# Mutating a helical minibinder against HisH

The target is HisH from Alphaproteobacteria, the glutaminase subunit of imidazole glycerol phosphate synthase. The site under study combines helical surface, two strand residues and neighboring loops, and it mixes aromatic side chains with charged ones. The binder is a 91-residue miniprotein that meets this site with its third and fourth helices. All structures and effects described here come from computational prediction, not from measurement.

Target sequence: MNKMVITIIECSFGNIFSLKQAFKYWGIKVSITQDKKNILNSDKVVLPGVGAFGDAITEIRNNGLFDTILEFSGKKKPLLGICVGMQLLFDTGNEHGSFKGLGLLKGHVEQIPKKTKEGKKIRLPHIGWESLRKPENIDWNKTLLANIGRNKAVYFAHSFHATSTDAKAVISNIKVGGHNIAAVVQKNHIMGSQFHPEKSGQTGLKIIKNFIDM

Starting binder sequence: HMTPNEIDFRRQQAELFRELREEFGEDGEAAVEEVRAIFAIARAGRIDQAMARLYDFLDDFVDRHPGNGEEYGDEIWSLFMLLLQVLEERQ

In the starting complex, binder helix 3 runs from Asp48, beside target Gly201 and Gln202, to Val62, beside target Phe17. Helix 4 faces the target's Phe17, Lys20, Gln21, Lys24 and Tyr25. Every mutation is in the binder, and each mutant is built from and compared with the current lead, initially the starting design.

## I47L+A52L

I47L+A52L is predicted to boost binding greatly. On helix 3, Ala52 touched only target Trp129, whereas Leu52 also reaches Tyr155, plausibly covering more of this aromatic surface. Leu47 grazes target Gln202, where Ile47 had no consistent partner. Binder Tyr55 also gains contact with target Lys199 and loses Ala22. This comparison cannot divide the credit between the mutations, and both are carried forward in the current lead.

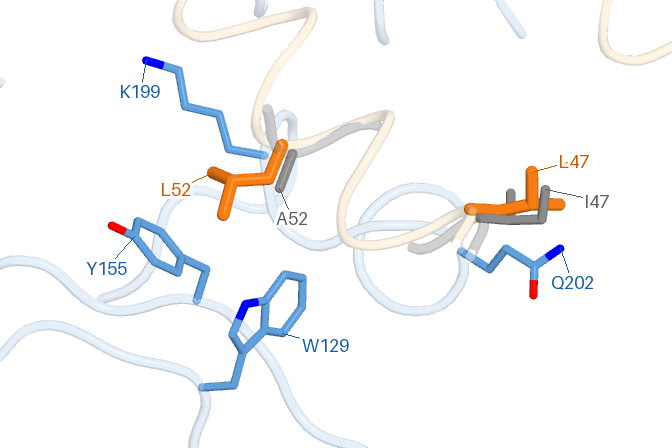
A52L and I47L near target Trp129, Tyr155, Lys199 and Gln202, with old side chains gray, new ones orange and target residues blue. In every panel, a dashed line is a polar contact in that particular model; the text counts only contacts that most of the models share.

## D59E

Predicted affinity is much lower with D59E. Asp59, on helix 3, lies against target Asn15 and Ser18, hydrogen bonds to the side chain and backbone of Ser18, and forms a salt bridge with Lys199. Glutamate retains most of this but loses the backbone bond and the close packing at Ser18. Its extra methylene seems to fit poorly in these surroundings, so Asp59 stays.

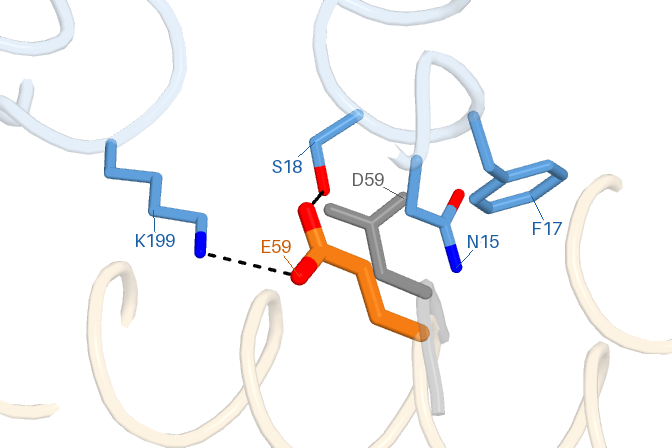
D59E with target Asn15, Phe17, Ser18 and Lys199.

## E70K+D74S

E70K+D74S is computed to be strongly unfavorable. On helix 4, Glu70 rests on target Phe17 and pairs with Lys20, while Asp74 pairs with Lys24 and hydrogen bonds to Gln21. The mutant cannot be placed reliably, but reversing one charge and removing another opposite these lysines is a likely cause. The current lead stands.

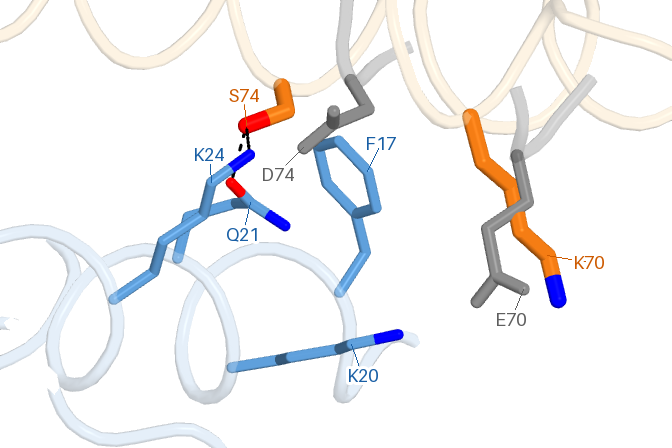
D74S and E70K with target Phe17, Lys20, Gln21 and Lys24.

## M51L+D59R+E70M

M51L+D59R+E70M is predicted to diminish binding sharply and is discarded. Its binding geometry is uncertain. Arginine would put a positive charge where Asp59 paired with target Lys199, and Met70 cannot form a salt bridge with Lys20. Leu51 may also alter the fit that Met51 had against target Gly201 and Leu205.

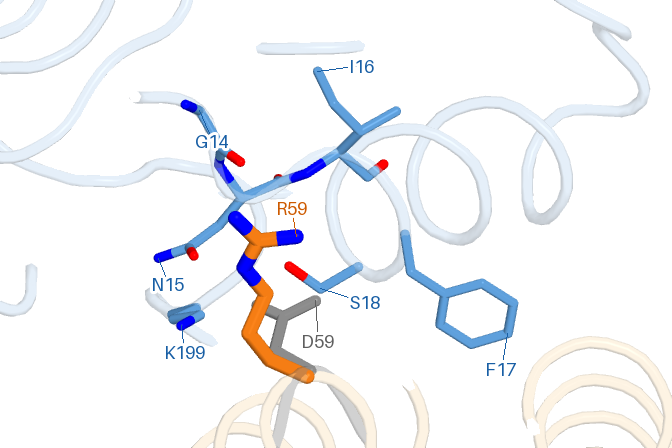
D59R, with the mutant overlaid on the earlier design's pose, beside target Gly14, Asn15, Ile16, Phe17, Ser18 and Lys199.

## L47E+M81K

For L47E+M81K, predicted affinity is far lower. Glu47 loses the light contact of Leu47 with target Gln202, and Lys81, on helix 4, only brushes the Tyr25 ring that Met81 lay against. New contacts from binder Leu52 to target Lys199 and from Asp74 to Phe17 do not compensate. Charges may suit these edge positions less well than nonpolar groups, and neither mutation is kept.

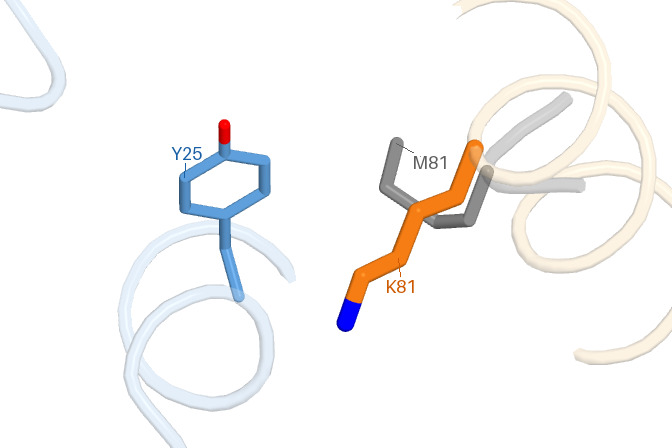
M81K beside target Tyr25.

## D48E+Y55H

D48E+Y55H is computed to be highly unfavorable and is set aside. Asp48 contacts target Trp129 and Gly201 and hydrogen bonds to the Gln202 backbone, while Tyr55, midway along helix 3, contacts Ser18, Glu198 and Lys199. No dependable arrangement emerges for the mutant. A longer acid could misplace the backbone bond, or the smaller, more polar histidine could fill its space poorly.

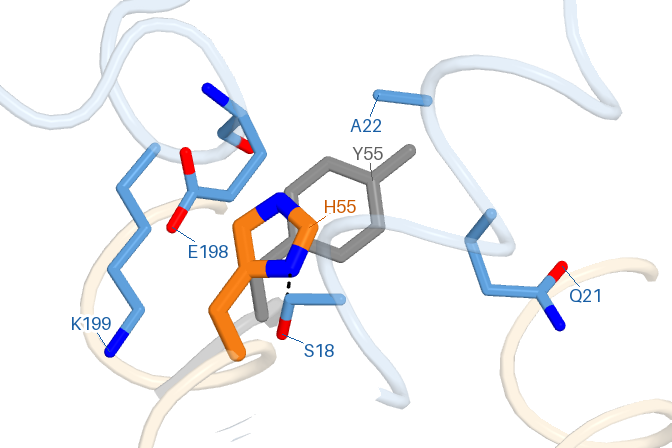
Y55H with target Ser18, Gln21, Ala22, Glu198 and Lys199.

## V62Q+W77Y

A large predicted loss of affinity follows V62Q+W77Y, so the current lead is unchanged. Val62 gives target Phe17 a nonpolar partner, and Trp77, on helix 4, spans Gln21, Lys24 and Tyr25. The new contacts cannot be assigned, although a polar amide and a smaller ring could each reduce the nonpolar surface buried.

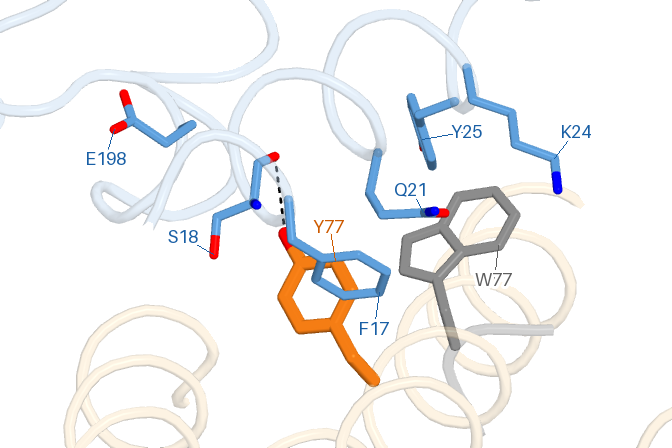
W77Y with target Phe17, Ser18, Gln21, Lys24, Tyr25 and Glu198.

## L52Y+D74T

L52Y+D74T is predicted to diminish binding substantially. Tyr52 keeps leucine's contacts with target Trp129 and Tyr155, reaches Lys199 and adds a hydrogen bond to Tyr155. Thr74, however, only skims Phe17, Gln21 and Lys24, giving up the hydrogen bond and salt bridge of Asp74. That loss is the more visible explanation, though tyrosine may carry its own cost. Both mutations are dropped.

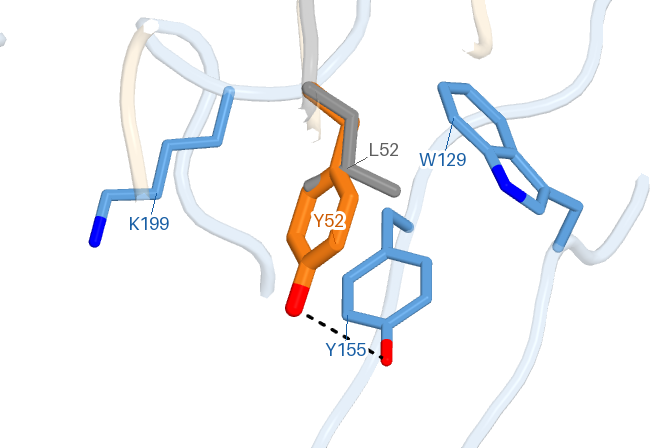
L52Y with target Trp129, Tyr155 and Lys199.

## M51Y+L52F+D59E

Predicted affinity is much lower for M51Y+L52F+D59E, which is not retained. The complex is too uncertain to interpret in detail. Adjacent rings might crowd the surface around target Gly201 and Trp129, where Met51 and Leu52 sat, but D59E was already unfavorable alone in this background.

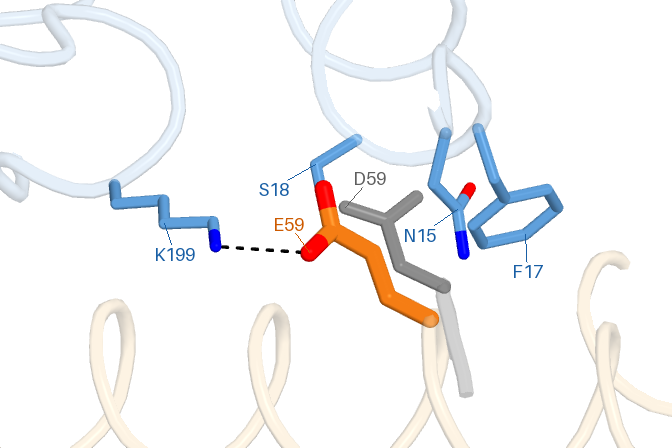
D59E with target Asn15, Phe17, Ser18 and Lys199.

## L52K+Y55M+D74E

L52K+Y55M+D74E is computed to be very unfavorable, leaving the current lead in place. Lys52 would bring a charge to the target's aromatic patch near Lys199, Met55 removes the ring beside Ser18 and Glu198, and Glu74 lengthens the acid serving Gln21 and Lys24. With no trustworthy placement, their effects cannot be separated.

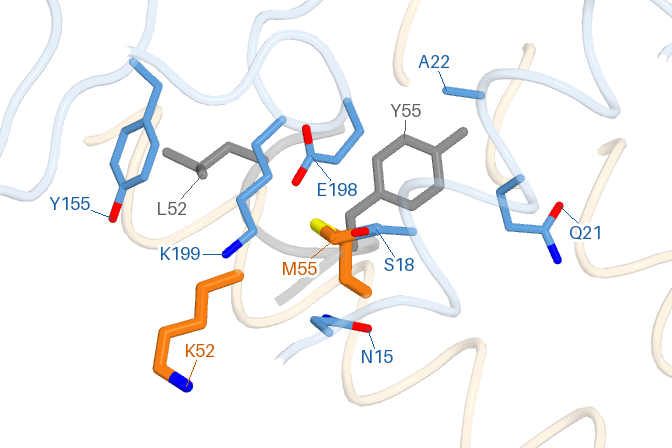
Y55M and L52K with target Asn15, Ser18, Gln21, Ala22, Tyr155, Glu198 and Lys199.

## Y55L+G73A

Y55L+G73A is predicted to diminish binding considerably. Leu55 keeps tyrosine's target partners, and Ala73, on helix 4, meets target Phe17 more fully than glycine did. Elsewhere, binder Asp59 loses its packing against Ser18, and Trp77 loses Lys24 and Tyr25. Either the branched leucine or the added methyl may shift how the helices sit, and neither is adopted.

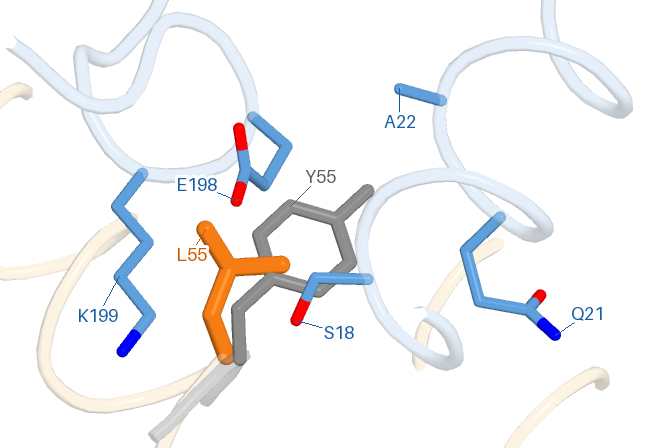
Y55L with target Ser18, Gln21, Ala22, Glu198 and Lys199.

## Y55M

Predicted affinity is higher with Y55M alone. Met55 keeps contact with target Ser18 and Lys199 and exchanges Glu198 for Ala22. Binder Leu52 and Glu-like neighbor Asp56 now lie against Lys199, while Trp77 loses Lys24. A slim, flexible side chain may settle against the target helix more easily than a ring. The result also suggests that L52K, D74E or both drove the earlier triple mutant's decline. Met55 joins the current lead.

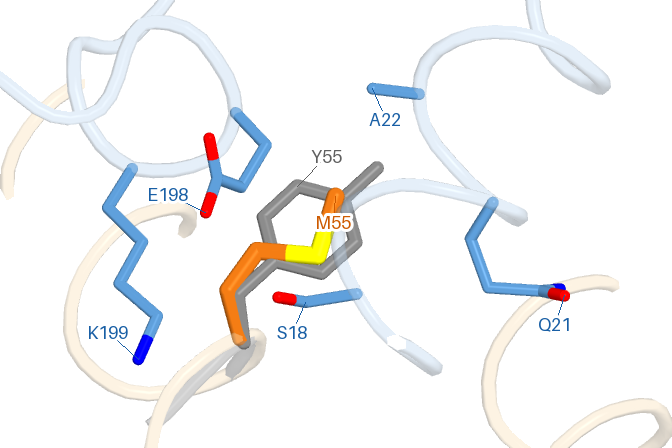
Y55M with target Ser18, Gln21, Ala22, Glu198 and Lys199.

## D48M+L52I+E70A

D48M+L52I+E70A is computed to be strongly unfavorable and is rejected. Its position on the target is unresolved. The mutations remove the carboxylates that engaged the target's Gln202 backbone and Lys20, and isoleucine may not reproduce leucine's reach across Trp129, Tyr155 and Lys199.

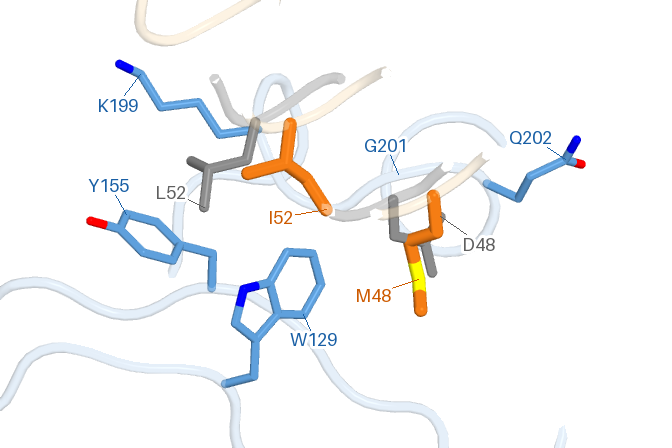
D48M and L52I with target Trp129, Tyr155, Lys199, Gly201 and Gln202.

## L52H+M55R

With L52H+M55R, predicted affinity is far lower, and the current lead remains. Leu52 and Met55 both offered nonpolar surface to target Lys199. Although the mutant yields no credible complex, polar replacements could spoil this packing, and arginine could repel the lysine.

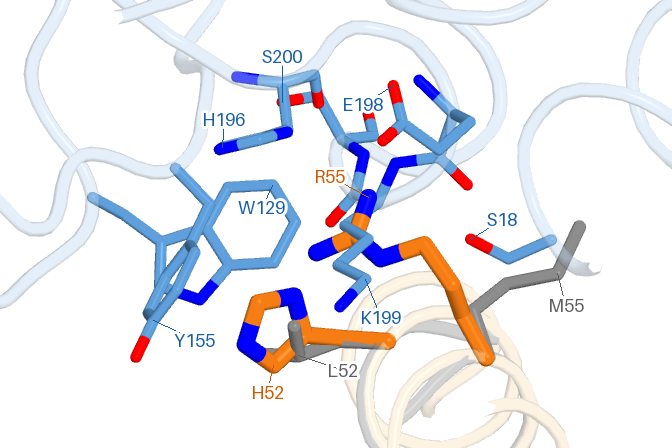
M55R and L52H, with the mutant overlaid on the earlier design's pose, beside target Ser18, Trp129, Tyr155, His196, Glu198, Lys199 and Ser200.

## L52A

The reversion L52A is predicted to diminish binding greatly. Alanine retains target Trp129 but cannot reach Tyr155 or Lys199. Binder Leu47 also loses Gln202, and the distant salt bridge from Asp74 to target Lys24 disappears. This single mutation isolates the value of Leu52, which may help seat the whole binder and is kept.

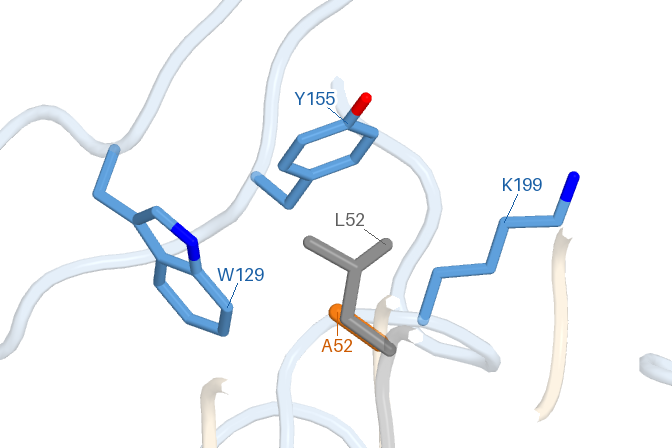
L52A with target Trp129, Tyr155 and Lys199.

## M51I+D56E+D59E

M51I+D56E+D59E is computed to be favorable. Ile51 keeps target Gly201 but loses Leu205, and Glu56 touches Lys199 without the salt bridge of Asp56. Glu59 preserves the Lys199 salt bridge and both packing and hydrogen bonding at Ser18. It trades backbone bonds to Phe17 and Ser18 for one involving Asn15, and it approaches the like-charged Glu198.

Meanwhile, binder Met55 exchanges target Lys199 for Gln21, Trp77 gains a hydrogen bond to the Gln21 backbone, and Ser78 gains one to Lys24. A small reseating of the binder could explain why Glu59 is accommodated here despite its earlier cost, but no single mutation can be credited. All three are carried forward.

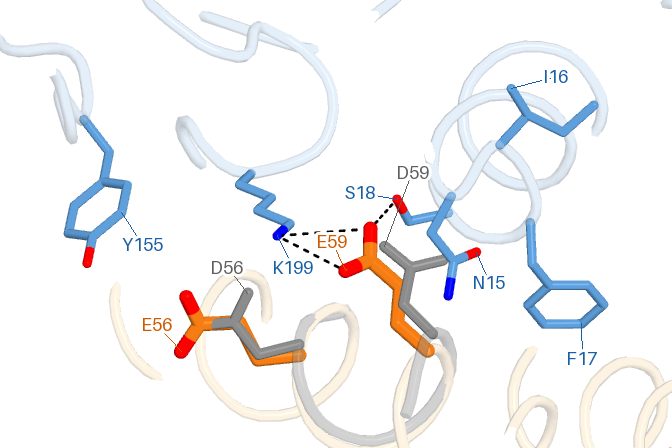
D59E and D56E with target Asn15, Ile16, Phe17, Ser18, Tyr155 and Lys199.

## The resulting design

The best design overall is I47L+M51I+A52L+Y55M+D56E+D59E. Its predicted affinity is much higher than that of the starting binder, and its interface is modelled with confidence.

Final binder sequence: HMTPNEIDFRRQQAELFRELREEFGEDGEAAVEEVRAIFAIARAGRLDQAILRLMEFLEDFVDRHPGNGEEYGDEIWSLFMLLLQVLEERQ

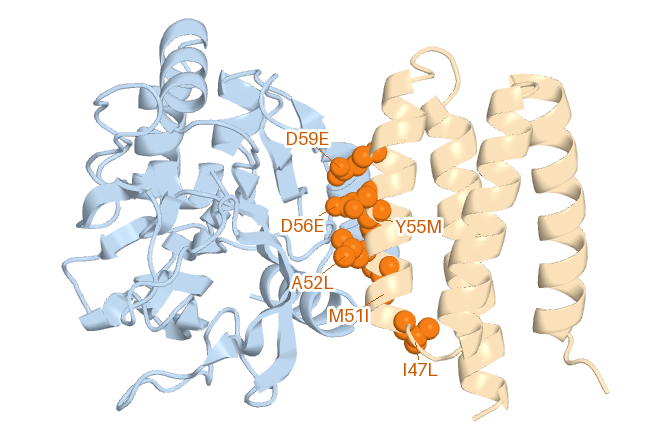
The whole final complex, with the target pale blue, the binder pale orange and side chains that differ from the start as orange spheres.

## What the predictions favor at this site

The clearest preferences lie on binder helix 3: leucine at 52, spanning target Trp129, Tyr155 and Lys199, and flexible methionine at 55, against Ser18, Gln21 and Ala22. Position 59 appears to need an acid for target Ser18 and Lys199, with the preferred length depending on the surrounding sequence. Glutamate there is favored only together with Ile51 and Glu56.

Other preferences are less certain because they rest on combined mutations or on contacts alone. The predictions favor keeping binder Asp48 at the target's Gln202 backbone, and Glu70 and Asp74 opposite Lys20 and Lys24. They also favor nonpolar side chains at 47 and 51 near target Gln202 and Gly201, at 58 and 62 against Phe17, and at 77 and 81 against Tyr25.

The changes to avoid are shrinking position 52 to alanine, placing positive charge near the target's lysines, removing the acids that face them, and making the nonpolar contacts polar. A mutation that preserves charge or adds a contact still has to be judged by what happens across both helices.